The starting design, a minibinder of 64 residues, lay with two of its helices against the target, an acyl-CoA dehydrogenase family protein from an unclassified Mycobacterium.

The target sequence was: MIDFELPAEIQQLRARVATFIDEVVLPAEPQIGTRPFFDIVKEVQDRAHAEGLWCPFVPVQYGGMGLGHLANAVVQVEVGRAFSHLGAWALNCMGPQDATMLTLIEHGTEEQKQRYLVPLVNGDIRVCFAMTERAAGADATGMQTSAVREGRIGFSMAKSGSPPPLPSHNWHWS

The starting sequence was: SLIFFFYFVKNILYQLGKKPPPPSKVEKIVALVAEAMDKLEENGGKDVEEKMEEVSEKVAEILS

This is the structural model for those sequences.
């Protein structure tokens, strides 16, 4: 007990998530590249949702787990063990998903929440970033901070299984 | 803004999951980032870049 400062309930949460990653997500990883990625995501999402490991950042009133930042940090460490962010997708806590849901919670009208937040939390739609730089390694230290705030990231939403090609900003990939 | 810090933190935590340091260091880093998130929310997201540099330095120190 001596070296741990984490509350027991957060340690128990970590164990639940670690077990889910070990027993559901990691066994699904070999399918990556052999099946459509988001079909794999849907299958592991259904398991996470059924087990109550769903939308860790989202308040309970909106259908999430209502976790604070410490508990969420522990969860994010566990989901990070999976390839291609499959663990973060499985719990519906990918960065774009979380950021959009929290923005709607804080700033959205009730109409916007019903139209966008509810389907996001249900896993019926997803948010995709449009990244502008892939090979800016040496530039990335300064550019990760400044390029992002210059509007080089776009958002799009797609229903599961029917992704729209919706870049809202220019892609600088090529 | 708070969105940039949010992604910064998630990247740190993702990397910890990929190559986990000893458990005591993981606990220190998760506590550090959680406190940083709380403080930035309290101050309305001011000085995000300075907080990112501060957190980066402290994470490196913990991992050293």
């Amino acid at each position: 007990m001596i070296d741990f400062e984490l509350p027991a309930e957060i340690q128990q949460l970590r164990a639940r998530v670690a077990t889910f990653i070990d027993e559901v997500v990691l066994p699904a990883e070999p399918q990556i590249g052999t099946r459509p990625f988001f079909d794999i995501v849907k299958e592991v999402q259904d398991r996470a949702h059924a087990e109550g490991l769903w939308c860790p950042f989202v308040p309970v009133q909106y259908g999430g787990m209502g976790l604070g930042h410490l508990a969420n940090a522990v969860v994010q460490v566990e989901v990070g063990r999976a390839f291609s962010h499959l663990g973060a997708w499985a719990l519906n806590c990918m960065g774009p998903q979380d950021a959009t849901m929290l923005t709607l919670i804080e700033h959205g009208t009730e109409e916007q929440k019903q139209r966008y937040l509810v389907p996001l939390v249900n896993g019926d739609i997803r948010v995709c970033f449009a990244m502008t730089e892939r090979a800016a390694g040496a530039d990335a230290t300064g550019m990760q901070t400044s390029a992002v705030r210059e509007g080089r990231i776009g958002f799009s939403m797609a229903k599961s299984g029917s992704p729209p090609p919706l870049p809202s900003h220019n892609w600088h990939w090529s | 803004s708070l969105i940039f810090f949010f992604y910064f933190v998630k990247n740190i935590l993702y990397q910890l999951g990929k190559k986990p340091p000893p458990p005591s260091k993981v606990e220190k880093i998760v506590a550090l980032v959680a406190e940083a998130m709380d403080k930035l929310e309290e101050n309305g997201g001011k000085d995000v870049e300075e907080k990112m540099e501060e957190v980066s330095e402290k994470v490196a120190e913990i991992l050293s």

On the binder's first helix, F6 and Y7 covered the surface around target A99, K10 formed a salt bridge with target D98, and L13 rested against target A73, Q76 and V77. The second helix ran from target F4 and L6 to target H69. All structures and changes in binding described here were predicted, and none was measured.

The first trial made E27I in the second helix, where the glutamate lay against target F4 and L6 and hydrogen-bonded to the backbone of E5. The mutant was expected to bind more avidly than the start and became the working design. The isoleucine only grazed target I2, so its contacts did not explain the gain, although shedding a charge beside hydrophobic residues may have helped.

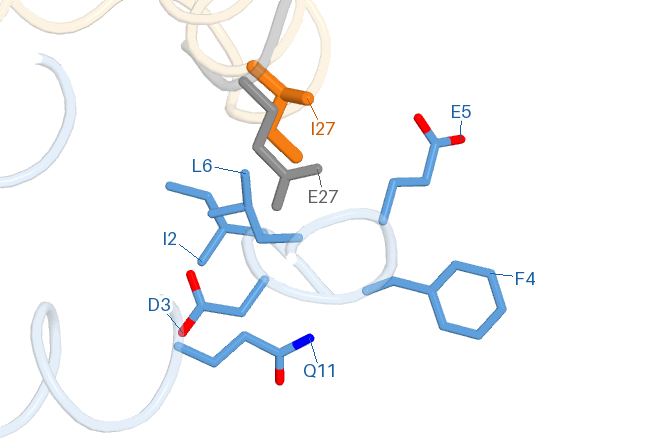
E27I near target I2, F4, E5 and L6, with the old side chain in gray, the new one in orange and target residues in blue. These views use one predicted model apiece and draw its polar contacts as dashes; only those that persist from model to model count as bonds in the text.

The next trial combined F6M+G17Y in the first helix. F6 had contacted target F57, D98 and L102, while G17 had skimmed V77, G80 and R81. With both mutations, the binder was predicted to grip far worse than the working design, and they were dropped. No reliable binding arrangement emerged. Losing the aromatic ring or crowding the space beside the glycine could each have been responsible.

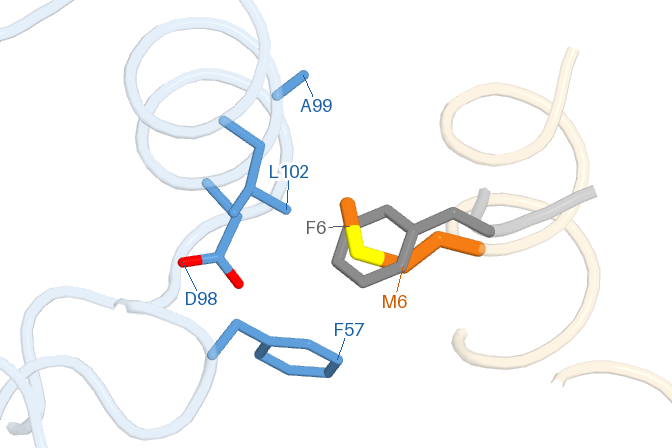
F6M beside target F57, D98, A99 and L102.

In Y14A+P23E, the tyrosine had lain against target G80 and H85 and hydrogen-bonded to the backbone of A82, whereas the proline had no lasting contact. With the pair in place, the target was engaged better in the model, and both were carried forward. A14 brushed target Q76 and G80, and E23 formed a salt bridge with target R14. Binder K18 lost its bond to A82, but binder K10, I27 and V30 gained packing against target Q76, L6 and V74, respectively. Removing the bulky ring may have let the helices settle, though neither mutation was tested alone.

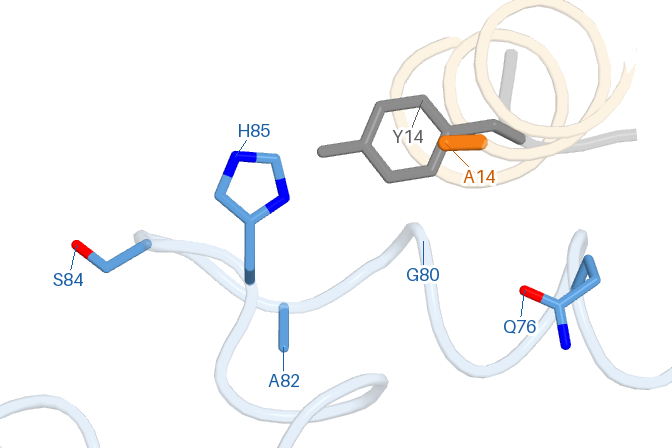
Y14A near target Q76, G80, A82 and H85.

M37N+E41L altered two second-helix residues that leaned on target H69, the glutamate also hydrogen-bonding to it. Once these mutations were made, the computed grip was far looser than that of the working design, which was retained. Both new side chains still touched H69, but the hydrogen bond was gone and the binder shifted. This histidine may have needed a polar partner, the methionine's long nonpolar surface, or both.

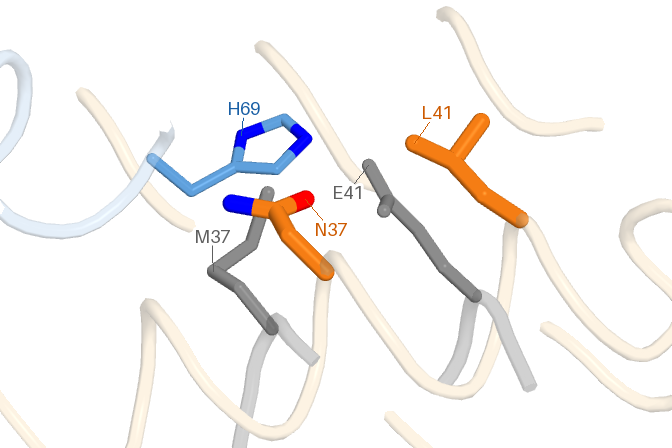
M37N+E41L around target H69.

Y7Q+K18R replaced a tyrosine that covered target G95, P96, A99 and F129 and a lysine that bonded to the backbone of target G80. In the calculations the pair appeared neutral, and it was not adopted. Q7 hydrogen-bonded to target D98, R18 kept the G80 bond and reached F83, and binder K10 lost its hydrogen bond to target Q76. The new interactions may have roughly offset those surrendered.

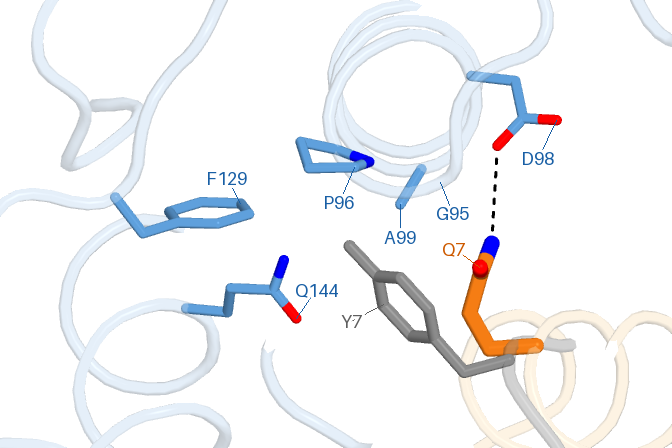
Y7Q near target G95, P96, D98, A99 and F129.

F6I+E41N changed the phenylalanine against target F57, D98 and L102, along with the glutamate bonded to target H69. This mutant was expected to bind less avidly than the working design and was set aside. The binder moved, leaving I6 in marginal contact with L102, while N41 kept a hydrogen bond to H69 but lost the packing. Either shorter side chain may have left its site underfilled.

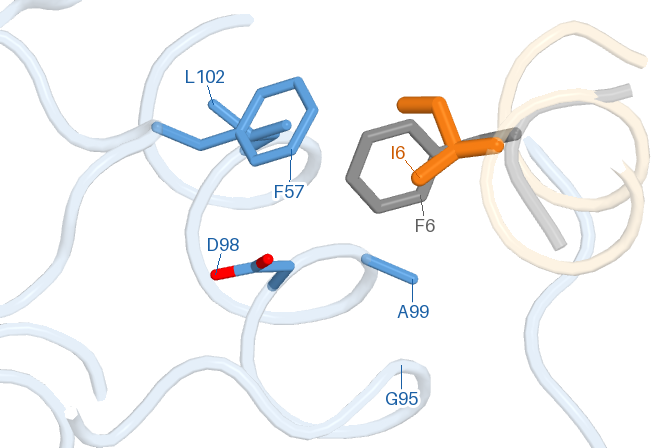
F6I beside target F57, D98 and L102.

F6W+Y7Q exchanged the same phenylalanine together with the tyrosine over target G95, P96, A99 and F129. With these mutations, the binder was predicted to grip better, and it became the working design. W6 contacted target F57, N72 and Q76, Q7 lay against G95 and A99, and both hydrogen-bonded to D98. Binder M37 gained contact with target F57, while binder K10 lost its hydrogen bond to Q76. Tryptophan offers a broad ring and an NH donor, which plausibly suited a site both aromatic and acidic, but its contribution was not isolated.

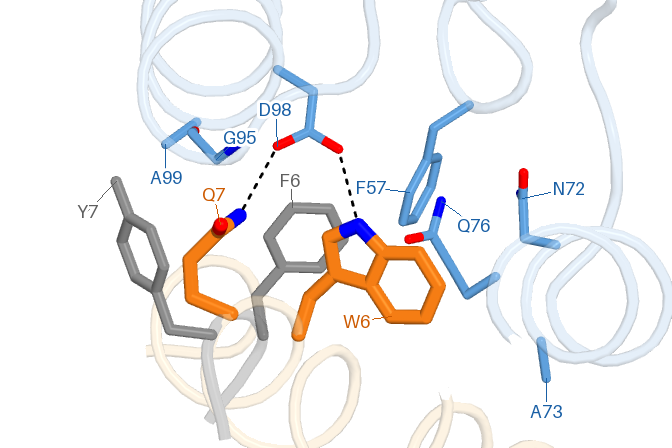
F6W+Y7Q among target F57, N72, Q76, G95, D98 and A99.

D38L replaced a second-helix aspartate at the fringe of target H69. With leucine in place, the modelled target was engaged about as well as by the working design, so the aspartate stayed. L38 made fuller contact with the histidine, but extra nonpolar surface at this edge seemed to be worth little.

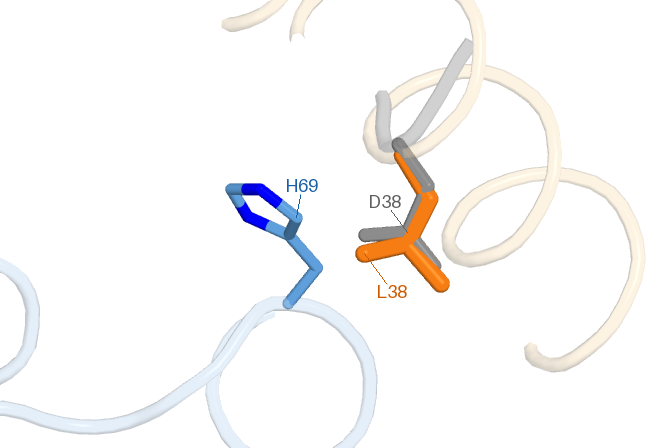
D38L beside target H69.

K18Q changed a lysine that, in the working design, hydrogen-bonded to the backbone of target G80 and A82. Once it was made, the predicted grip was about as tight as before, and the lysine was kept. Q18 preserved the G80 bond and touched target F83, suggesting that a positive charge was unnecessary here.

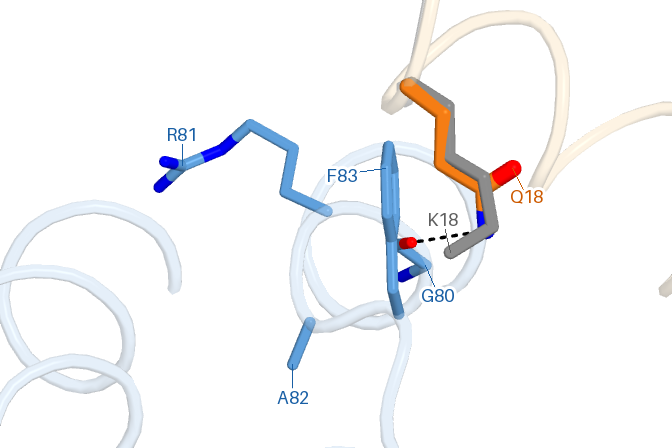
K18Q near target G80, A82 and F83.

Q7M+L13S altered two first-helix residues. Q7 had contacted target G95 and A99 and bonded to D98, and L13 had rested on target A73, Q76 and V77. The pair appeared to compromise predicted binding severely and was discarded. The binder shifted, M7 merely grazed target A147, and S13 had no persistent partner. Binder I3 lost target L102, and binder W6 lost N72 and its bond to D98. Serine could hardly replace a leucine's hydrophobic bulk, nor methionine a glutamine's hydrogen bonding, so either might have unseated the helix.

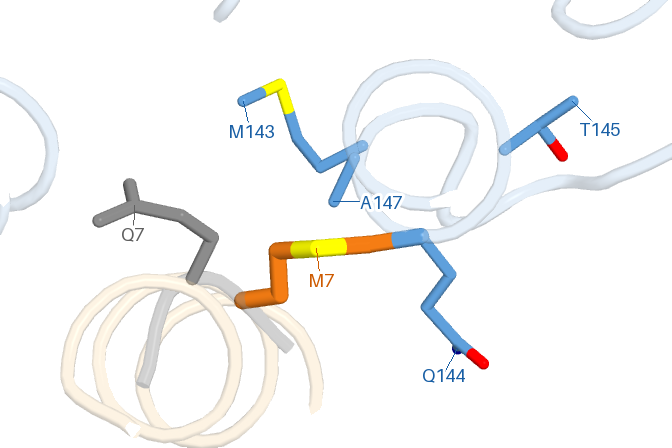
Q7M near target M143, Q144, T145 and A147, with the old binder laid onto the new pose.

V33I enlarged a second-helix valine that just reached target A73. The mutant was expected to bind much as the working design did and was not taken forward. Despite its extra carbon, I33 made no sustained contact, suggesting that this position contributed little to the interface.

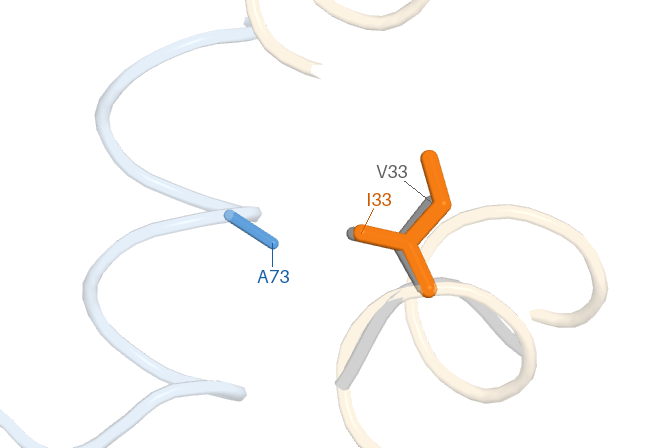
V33I near target A73.

E23I+K28M replaced the glutamate paired with target R14 and a second-helix lysine with no regular partner. With these mutations, the computed grip was about the same, and the working design stood. I23 held no contact and M28 brushed target M1. Binder V26 and V30 gained packing on target V77 and L70, and binder D38 bonded to target H69. The salt bridge thus seemed dispensable, unless those gains masked its loss.

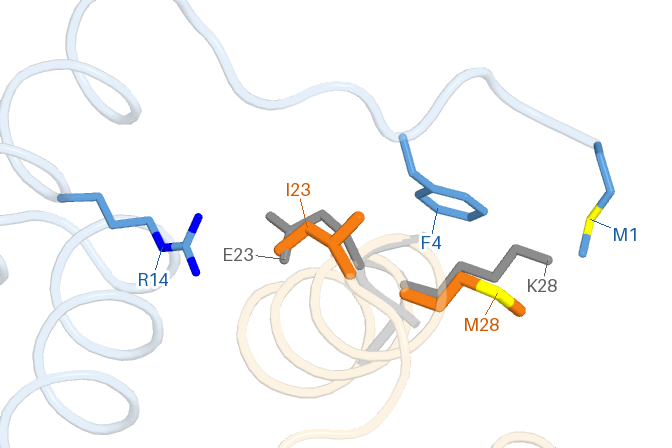
E23I+K28M near target M1, F4 and R14.

K18E+K28Q exchanged the lysine bonded to the backbone of target G80 and A82, and the unpartnered lysine at position 28. With both in place, the target was predicted to be engaged about as well as before, and neither was kept. E18 only skimmed target G80 and R81, Q28 met target M1, and binder V26 gained contact with target V77. Since even charge reversal was tolerated, the backbone bonds from position 18 probably mattered little.

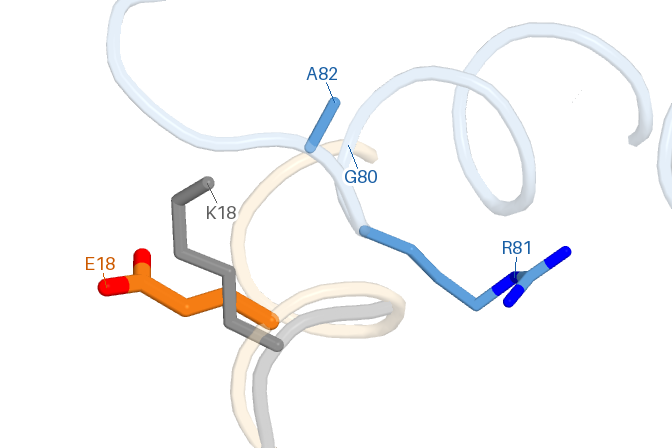
K18E near target G80, R81 and A82.

I3V shortened a first-helix isoleucine lying against target A99, L102 and T103. Once it was made, the binder was expected to grip about as tightly as the working design, which remained unchanged. V3 kept A99 and L102 but lost T103, so the smaller branched side chain apparently covered enough of this patch.

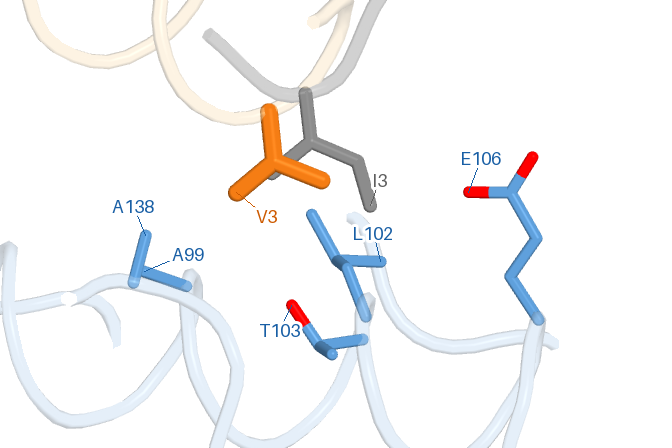
I3V beside target A99, L102 and T103.

I3V+A31R paired the same shortening with replacement of a second-helix alanine that touched target F4. The combination appeared neutral in the model and was not adopted. V3 again lost T103, R31 hydrogen-bonded to the backbone of target E5, and binder K28 and V30 gained contact with target F4 and L70. As I3V alone had been neutral, the arginine probably added little.

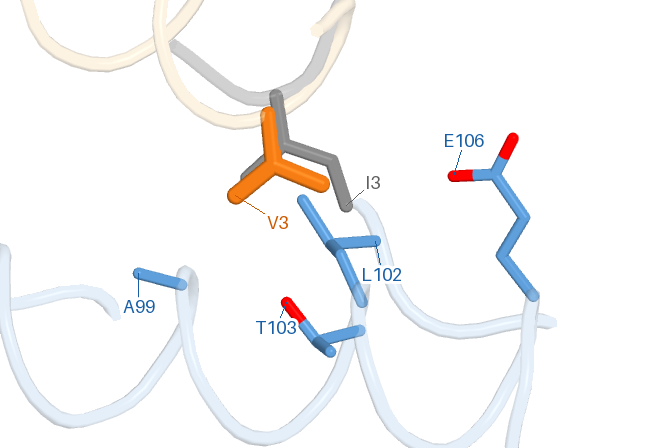
I3V near target A99, L102, T103 and E106.

E23R reversed the charge of the residue paired with target R14. The mutant was expected to bind about as avidly as the working design, and the glutamate was retained. R23 formed a salt bridge with target E5 while lying close to the like charge of R14, and binder V30 gained contact with target L70. Attraction and repulsion may have balanced, but the tolerance of isoleucine too suggested that charge here counted for little.

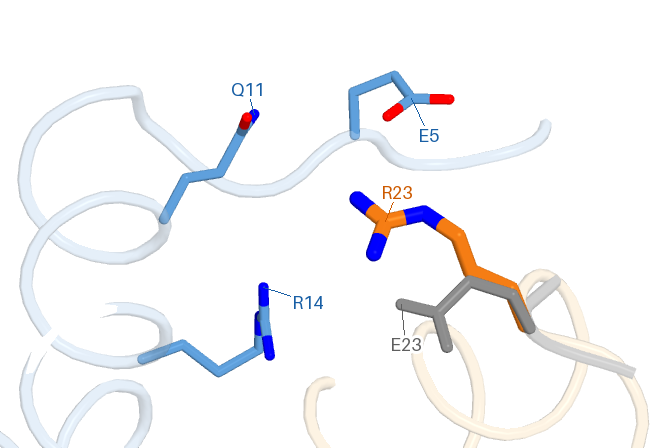
E23R near target E5 and R14.

The best design overall carried F6W+Y7Q+Y14A+P23E+E27I. It was predicted to bind far better than the start, with a confidently modelled interface.

Its sequence was: SLIFFWQFVKNILAQLGKKPPPESKVIKIVALVAEAMDKLEENGGKDVEEKMEEVSEKVAEILS

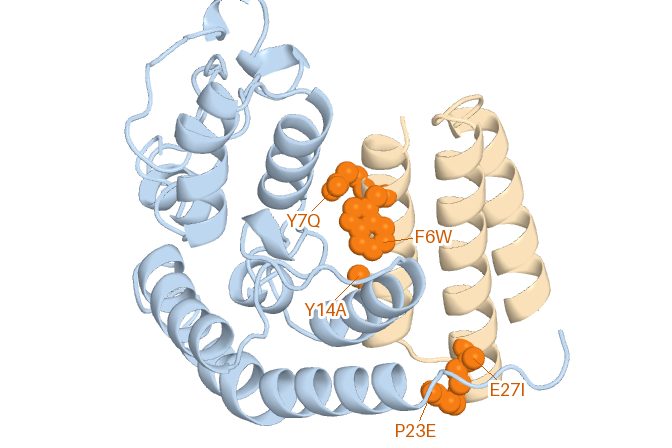
The whole final complex, with the target in pale blue, the binder in pale orange and side chains that differ from the start as orange spheres.

Taken together, the predictions favored a first helix with a large aromatic residue at binder position 6, against target F57, and with W6, Q7 and K10 supplying hydrogen bonds and a positive charge to target D98. Nonpolar side chains flanked this cluster, isoleucine or valine at position 3 by target A99 and L102, and leucine at position 13 on target A73 and V77. On the second helix, the predictions favored isoleucine over glutamate at position 27, beside target F4 and L6, and retention of M37 and E41 at target H69. Alanine sufficed at position 14, while positions 18, 23, 28, 31, 33 and 38 accepted the substitutions tried without gain.

The mutations to avoid were those accompanying predicted losses: a smaller, nonaromatic residue at position 6, methionine at 7, serine at 13, tyrosine at 17, and shorter side chains at 37 and 41. Each was tested only as part of a pair, so these cautions applied more firmly to the combinations than to any one position.